Changing a nanobody against the DRBM domain of Rotavirus X non-structural protein 1

The target is the DRBM domain of non-structural protein 1 from Rotavirus X.

Target sequence: NYIQLLNEHSQRYGFVQPTYEIIAVVSDGHHSYQCTCYYKDMKTQSTGPSKKNAKHQAAEQMFRHQCF

Starting nanobody, numbered sequentially along the chain: EVQLVESGGGLVQPGGSLRLSCAASGFTFSLSLLSWVRQAPGKGLEWIGRIWNDGDTNYNPSLKSLVTISRDNSKNTLYLQMNSLRAEDTATYYCARTFVGPGPSPGGLSFYMVYWGQGTTVTVSS

Here is the predicted structure of the unmutated complex.
């Protein structure tokens, strides 16, 4: 669970926890969700078919940049 | 080991233009959030704007028409383009590596300038 892993990273190293912004995206019959993850000095952004999916993907991208 | 070094300051006439540079090292520049801030003599710090890892920018509304922030990730360099300069733009200009957290309002953000350069001085005078 990348969301949990980012929270654990923030606690271990004393950073402010990640912040997530989710918006609905509707374009010509397509419904999706865009999530932006803000953490430390960057943001990541992903789109998915549900809020949960989009959030998890944005968290995964952030984890791979920050904790790998 | 994080280093930010501003350059390009100097004397410029009113109405002129100037591009400042900020050379960065000691962190992954292409993934970073960076800001420009200035301090006029005897005044407090004034935030100019920020640029995100994806190139998105946010500007101080009072300065938006006068400045453009850009980045060149291949050169690890941040830029501040300033146009139509006036005497009130005389200041020391700093770049800073900026961190983000939750703001006081729900869904809002707060920003922390954690690592600072030493600054470069711009003087606008006839």
């Amino acid at each position: 669970n990348y969301i949990q892993l980012l929270n654990e990273h923030s606690q271990r190293y004393g950073f402010v926890q990640p912040t997530y912004e989710i918006i609905a995206v509707v374009s010509d019959g397509h419904h999706s969700y865009q999530c932006t993850c803000y953490y430390k000095d960057m943001k990541t952004q992903s789109t998915g078919p549900s809020k949960k999916n989009a959030k998890h993907q944005a968290a995964e991208q952030m984890f791979r940049h920050q904790c790998f | 080991e994080v280093q930010l070094v501003e350059s390009g300051g100097g004397l410029v006439q009113p109405g002129g233009s100037l591009r400042l540079s900020c050379a960065a090292s000691g962190f992954t520049f292409s993934l970073s959030l960076l800001s420009w801030v200035r301090q006029a003599p005897g005044k407090g710090l004034e935030w100019i704007g920020r640029i995100w890892n994806d190139g998105d920018t946010n500007y101080n509304p009072s300065l938006k028409s006068l400045v453009t922030i850009s980045r060149d990730n291949s050169k690890n360099t941040l830029y501040l383009q300033m146009n139509s300069l006036r005497a009130e733009d005389t200041a020391t200009y700093y770049c800073a590596r900026t961190f983000v957290g939750p703001g006081p309002s729900p869904g809002g953000l707060s920003f922390y300038m954690v690592y600072w350069g030493q600054g470069t001085t711009v003087t606008v005078s006839s």

All structures and changes in binding described here are predicted, not measured.

Round 1 makes p.Asp54Asn in the binder's CDR2, and predicted affinity stays about level. Asp54 forms a salt bridge with the target's Lys43, whereas the neutral Asn only grazes it. The bridge seems dispensable, perhaps because the binder's Asp56 pairs with the same lysine. The starting design remains the current lead.

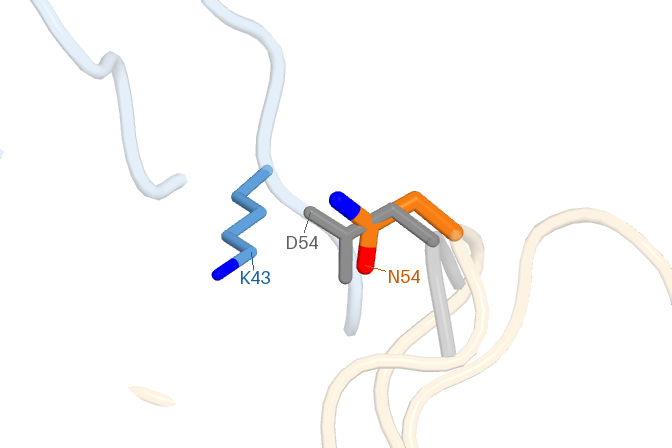
The p.Asp54Asn change beside target Lys43, with the old side chain in gray, the new one in orange and the target in blue. Here and below, any dashes link polar atoms that lie close in one sampled model; a bond that most other predictions lack is treated as absent in the text.

Applied to CDR3 in round 2, p.Pro102Trp is predicted to be detrimental to binding. Pro102 rests against the target's Val16, while the Trp version cannot be placed reliably. A bulky indole may not fit where the compact, loop-stiffening proline does, and Pro stays.

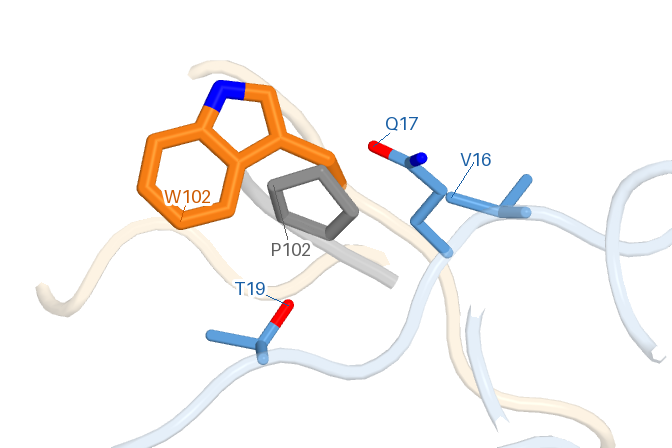
The p.Pro102Trp change with target Val16, Gln17 and Thr19.

In round 3, the computed outcome of p.Leu33Ser in CDR1 is a gain in binding. Leu33 lies against the target's Asp41, and their backbones share a hydrogen bond. Ser keeps that bond and trades the packing for a second one, from its hydroxyl to the Asp41 backbone. The binder's Ser32 also gains a hydrogen bond to Asp41, and its Leu109 now meets target Thr19. A small polar group probably suits this acidic loop better than a greasy one. Ser33 joins the current lead.

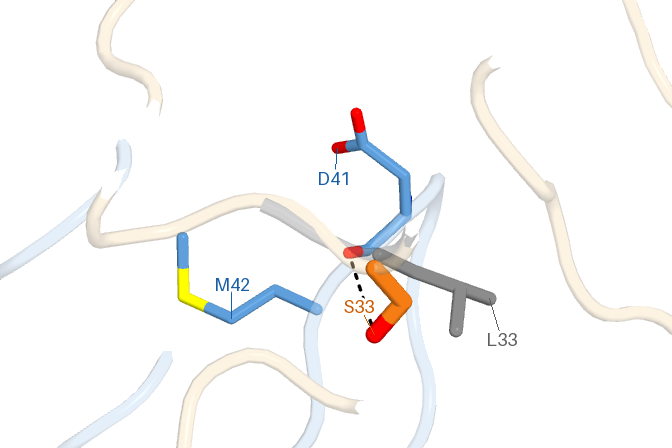
The p.Leu33Ser change with target Asp41 and Met42.

Round 4 compares p.Asn53Ile in CDR2 with the current lead, and its modelled binding is far worse. Asn53 sits against the target's Met42 and hydrogen-bonds to the backbone of neighbouring Lys43. The branched Ile side chain cannot make that bond, though its position is too uncertain to show what else changes. Asn stays.

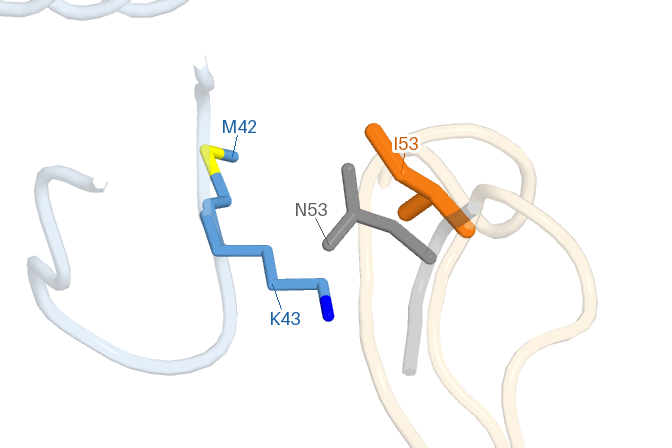
The p.Asn53Ile change with target Met42 and Lys43.

Round 5 makes p.Leu31Phe in CDR1, and predicted affinity goes sharply up. Both side chains press against the target's Met42 and His65. With the partners unchanged, the likely explanation is fit: a broad aromatic ring can pair well with methionine's sulfur and histidine's ring. Phe31 is carried forward.

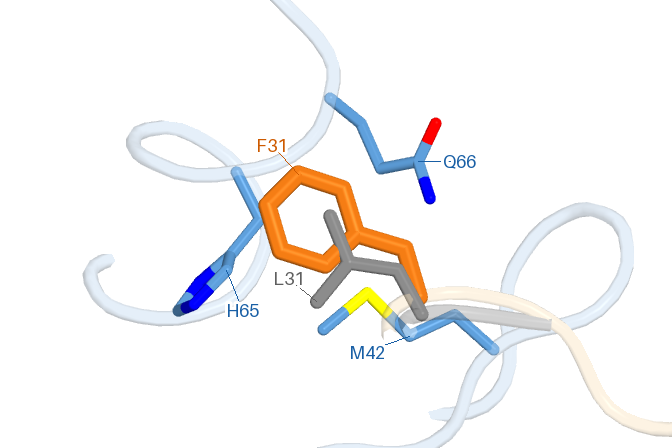
The p.Leu31Phe change with target Met42, His65 and Gln66.

Applied to CDR3 in round 6, p.Thr98His is predicted to be highly detrimental to binding. Thr and His alike only brush the target's Lys40 and Asp41, so the contacts do not explain the loss. The larger ring might disturb the base of the binder's loop. Thr is retained.

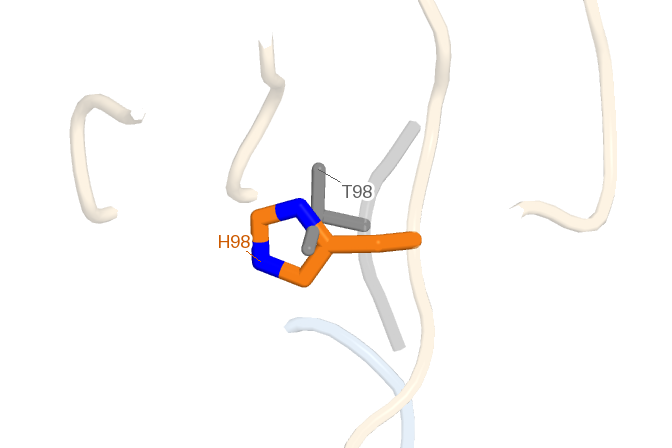
The p.Thr98His change, with no target residue near enough to draw.

In round 7, the expected outcome of p.Thr28Ile in CDR1 is no real change in binding. Neither residue keeps up any contact with the target, which is probably why swapping polar for nonpolar matters so little. The current lead keeps Thr.

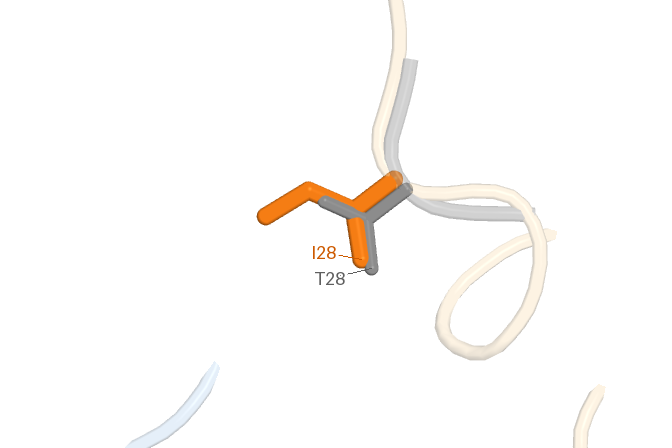
The p.Thr28Ile change, with no target residue close enough to appear.

Round 8 weighs p.Phe99Ile and p.Gly101Lys together against the current lead, and modelled binding is far worse. In CDR3, Phe99 lies across the target's Phe15, Lys40 and Asp41, while Gly101 skims target Val16 and Thr19. Neither replacement can be positioned with confidence. Losing the ring, crowding the space beside glycine, or both could be responsible. Both changes are dropped.

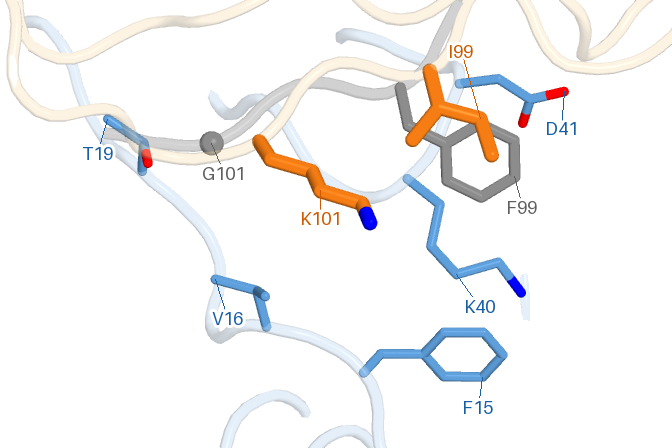
The p.Phe99Ile and p.Gly101Lys changes with target Phe15, Val16, Thr19, Lys40 and Asp41.

Round 9 makes p.Asn53Glu, and predicted affinity goes steeply down. Glu leans on the target's Lys43 but gives up Asn's hydrogen bond to that residue's backbone and its contact with target Met42. The binder also loses Asp56's salt bridge to Lys43 and Ser33's side-chain bond to target Asp41. An acid near a lysine sounds attractive, but this longer, charged side chain appears to unsettle the existing network. Asn stays.

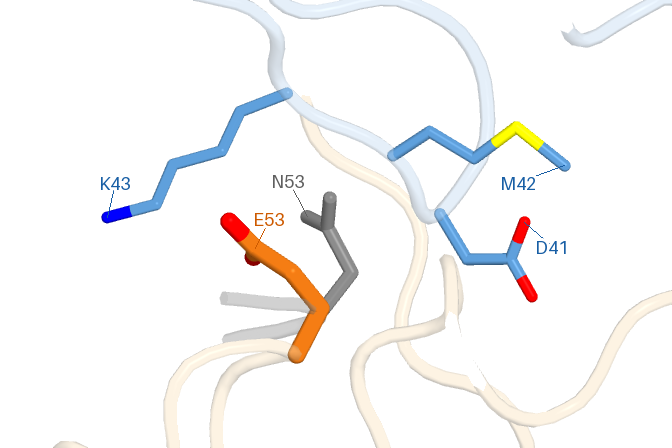
The p.Asn53Glu change with target Asp41, Met42 and Lys43.

Applied together in round 10, p.Phe99His and p.Gly107Asn are predicted to weaken binding greatly. His99 meets the same target residues as Phe, namely Phe15, Lys40 and Asp41. Binder position 107 has no lasting contact either way, and Asp56 adds packing against target Lys43. These contacts leave the loss unexplained. The smaller, more polar ring may be a poor substitute, or the loop may tolerate Asn107 badly. Neither is kept.

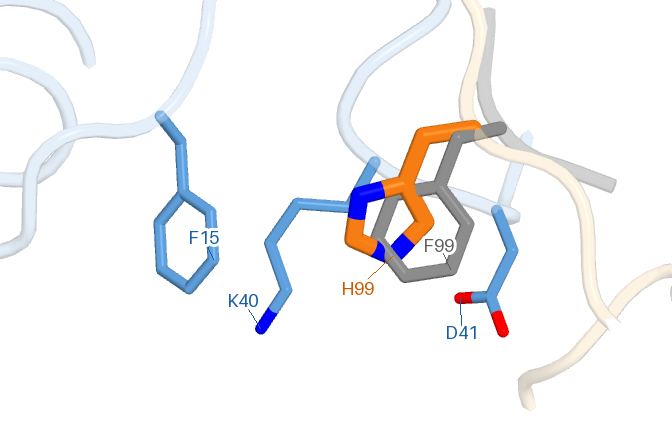
The p.Phe99His change with target Phe15, Lys40 and Asp41.

In round 11, the computed outcome of p.Ser32Ala in CDR1 is a loss of binding. Ser32 hydrogen-bonds to the target's Asp41, while Ala hardly reaches it. The two differ only by a hydroxyl, which suggests that the bond is useful. Ser remains.

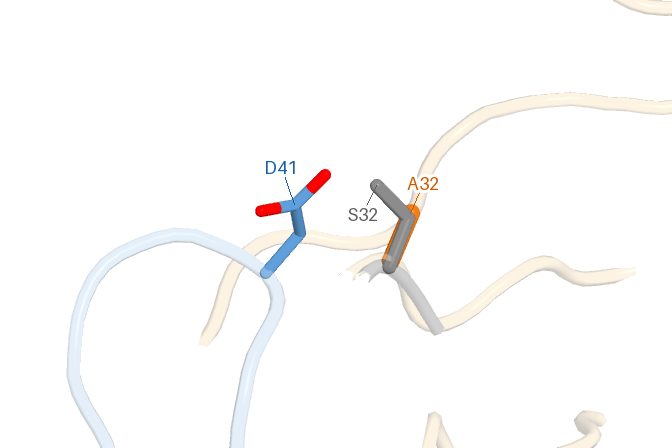
The p.Ser32Ala change with target Asp41.

Round 12 sets p.Leu109Val in CDR3 against the current lead, and its predicted binding is worse. Both residues contact the target's Thr19 and Tyr38, but the shorter Val probably covers that surface less snugly. Leu is retained.

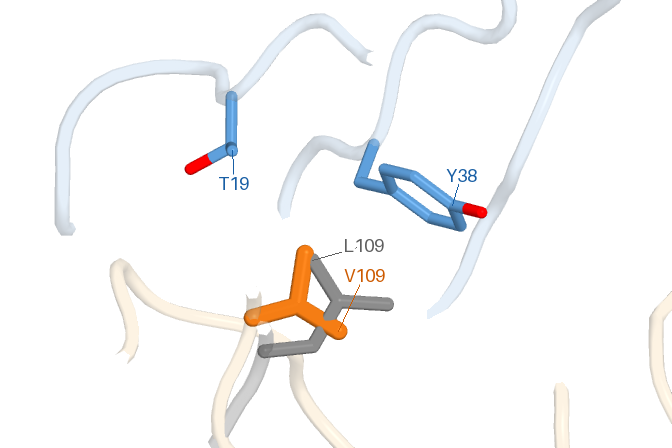
The p.Leu109Val change with target Thr19 and Tyr38.

Round 13 makes p.Pro104Ser and p.Gly107Pro in CDR3, and predicted affinity goes up. Neither old residue holds a contact with the target, whereas Ser104 lightly touches target Thr19 and Pro107 grazes target Glu21. Their neighbours gain more: binder Pro106 settles onto target Thr19 and Tyr20, and binder Pro102 regains the Val16 contact seen in the starting design. Relocating a proline may reshape the loop to lie along the target's strand, though neither change can be credited alone. Both enter the current lead.

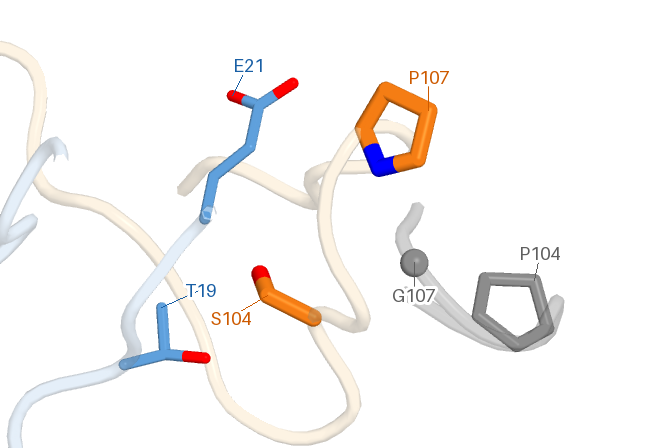
The p.Pro104Ser and p.Gly107Pro changes with target Thr19 and Glu21, the old binder overlaid on the new pose.

Applied in round 14, the reversion p.Phe31Leu is predicted to be very detrimental to binding. Leu still reaches the target's Met42 and His65, as Phe does. This agrees with round 5 and suggests that the ring's advantage persists with the altered CDR3. Phe stays.

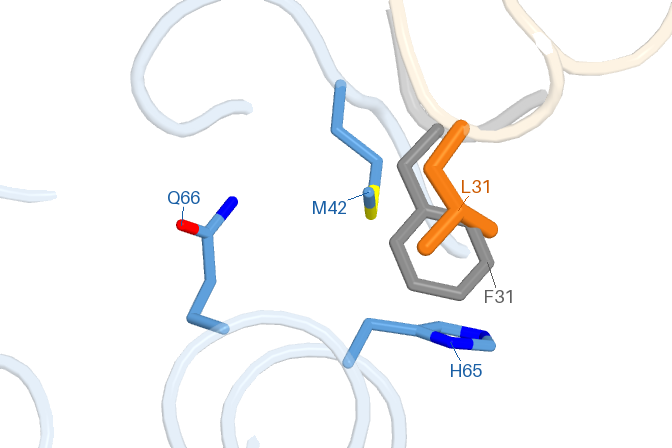
The p.Phe31Leu change with target Met42, His65 and Gln66.

In round 15, the modelled outcome of p.Trp52Leu in CDR2 is a large loss of binding. Trp52 lies against the target's Tyr38 and Lys43, and Leu has no dependable placement. The wide indole plausibly spans the tyrosine ring and the lysine's carbon chain in a way Leu cannot. Trp is kept.

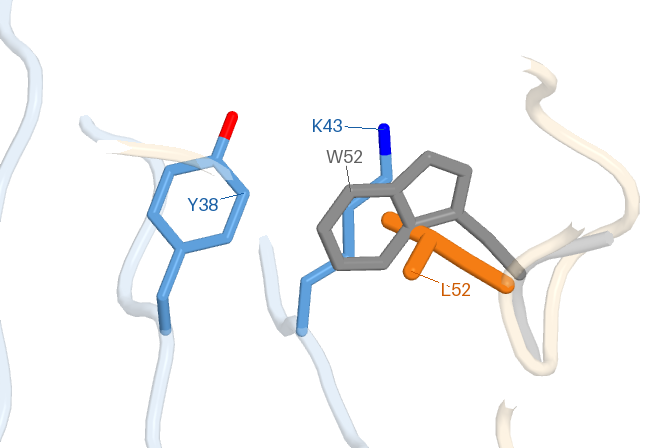
The p.Trp52Leu change with target Tyr38 and Lys43.

Round 16 compares p.Asn53Trp with the current lead, and its predicted binding is far worse. Trp preserves both the contact with target Met42 and the hydrogen bond to the Lys43 backbone. Elsewhere, binder Phe99 picks up target Phe15 again, while binder Pro106 leaves target Tyr20. The local contacts do not account for the drop. Taken with Ile and Glu, it suggests that the site needs Asn's compact, neutral shape as well as its hydrogen bond. The change is dropped.

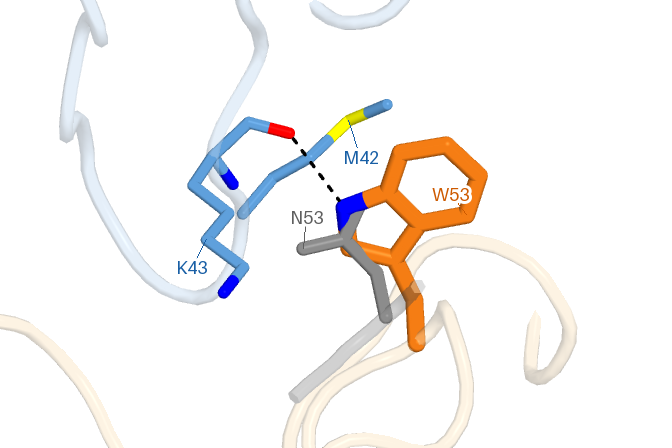
The p.Asn53Trp change with target Met42 and Lys43.

The best design overall comes from round 13 and carries p.Leu31Phe, p.Leu33Ser, p.Pro104Ser and p.Gly107Pro. It is predicted to bind far better than the starting nanobody, and its interface is modelled with confidence.

Final sequence: EVQLVESGGGLVQPGGSLRLSCAASGFTFSFSSLSWVRQAPGKGLEWIGRIWNDGDTNYNPSLKSLVTISRDNSKNTLYLQMNSLRAEDTATYYCARTFVGPGSSPPGLSFYMVYWGQGTTVTVSS

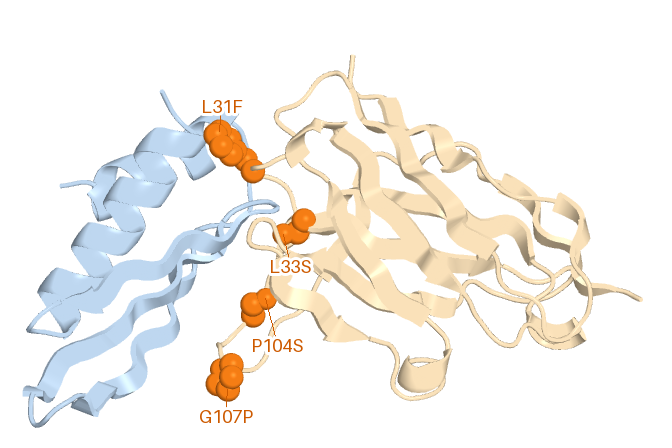
The whole final complex, with the target in pale blue, the binder in pale orange and the side chains that differ from the start as orange spheres.

Around the target's Lys40 and Asp41, the predictions favor a polar network. Small hydroxyl side chains at binder positions 32 and 33 hydrogen-bond to Asp41. The binder's Arg97 adds a salt bridge to Asp41 and its Val100 a backbone bond to Lys40, although neither is varied here. Beside target Met42 and Lys43, the preference is for a compact neutral amide at binder position 53, while the charge at 54 looks optional with Asp56 present.

Flanking that network, the predictions favor ample hydrophobic side chains on the binder: Phe31 on target Met42 and His65, Trp52 on target Tyr38 and Lys43, and Leu109 on Tyr38. Phe99 is probably worth keeping, though it is only replaced alongside other changes. Ser104 and Pro107 are favored as a pair, with binder Pro106 lying along the target strand from Thr19 to Glu21.

The predictions argue against shrinking the side chains at binder positions 31, 52 and 109, removing the hydroxyl at 32, putting bulky rings at 98 or 102, and replacing Asn53 with something greasy, acidic or large.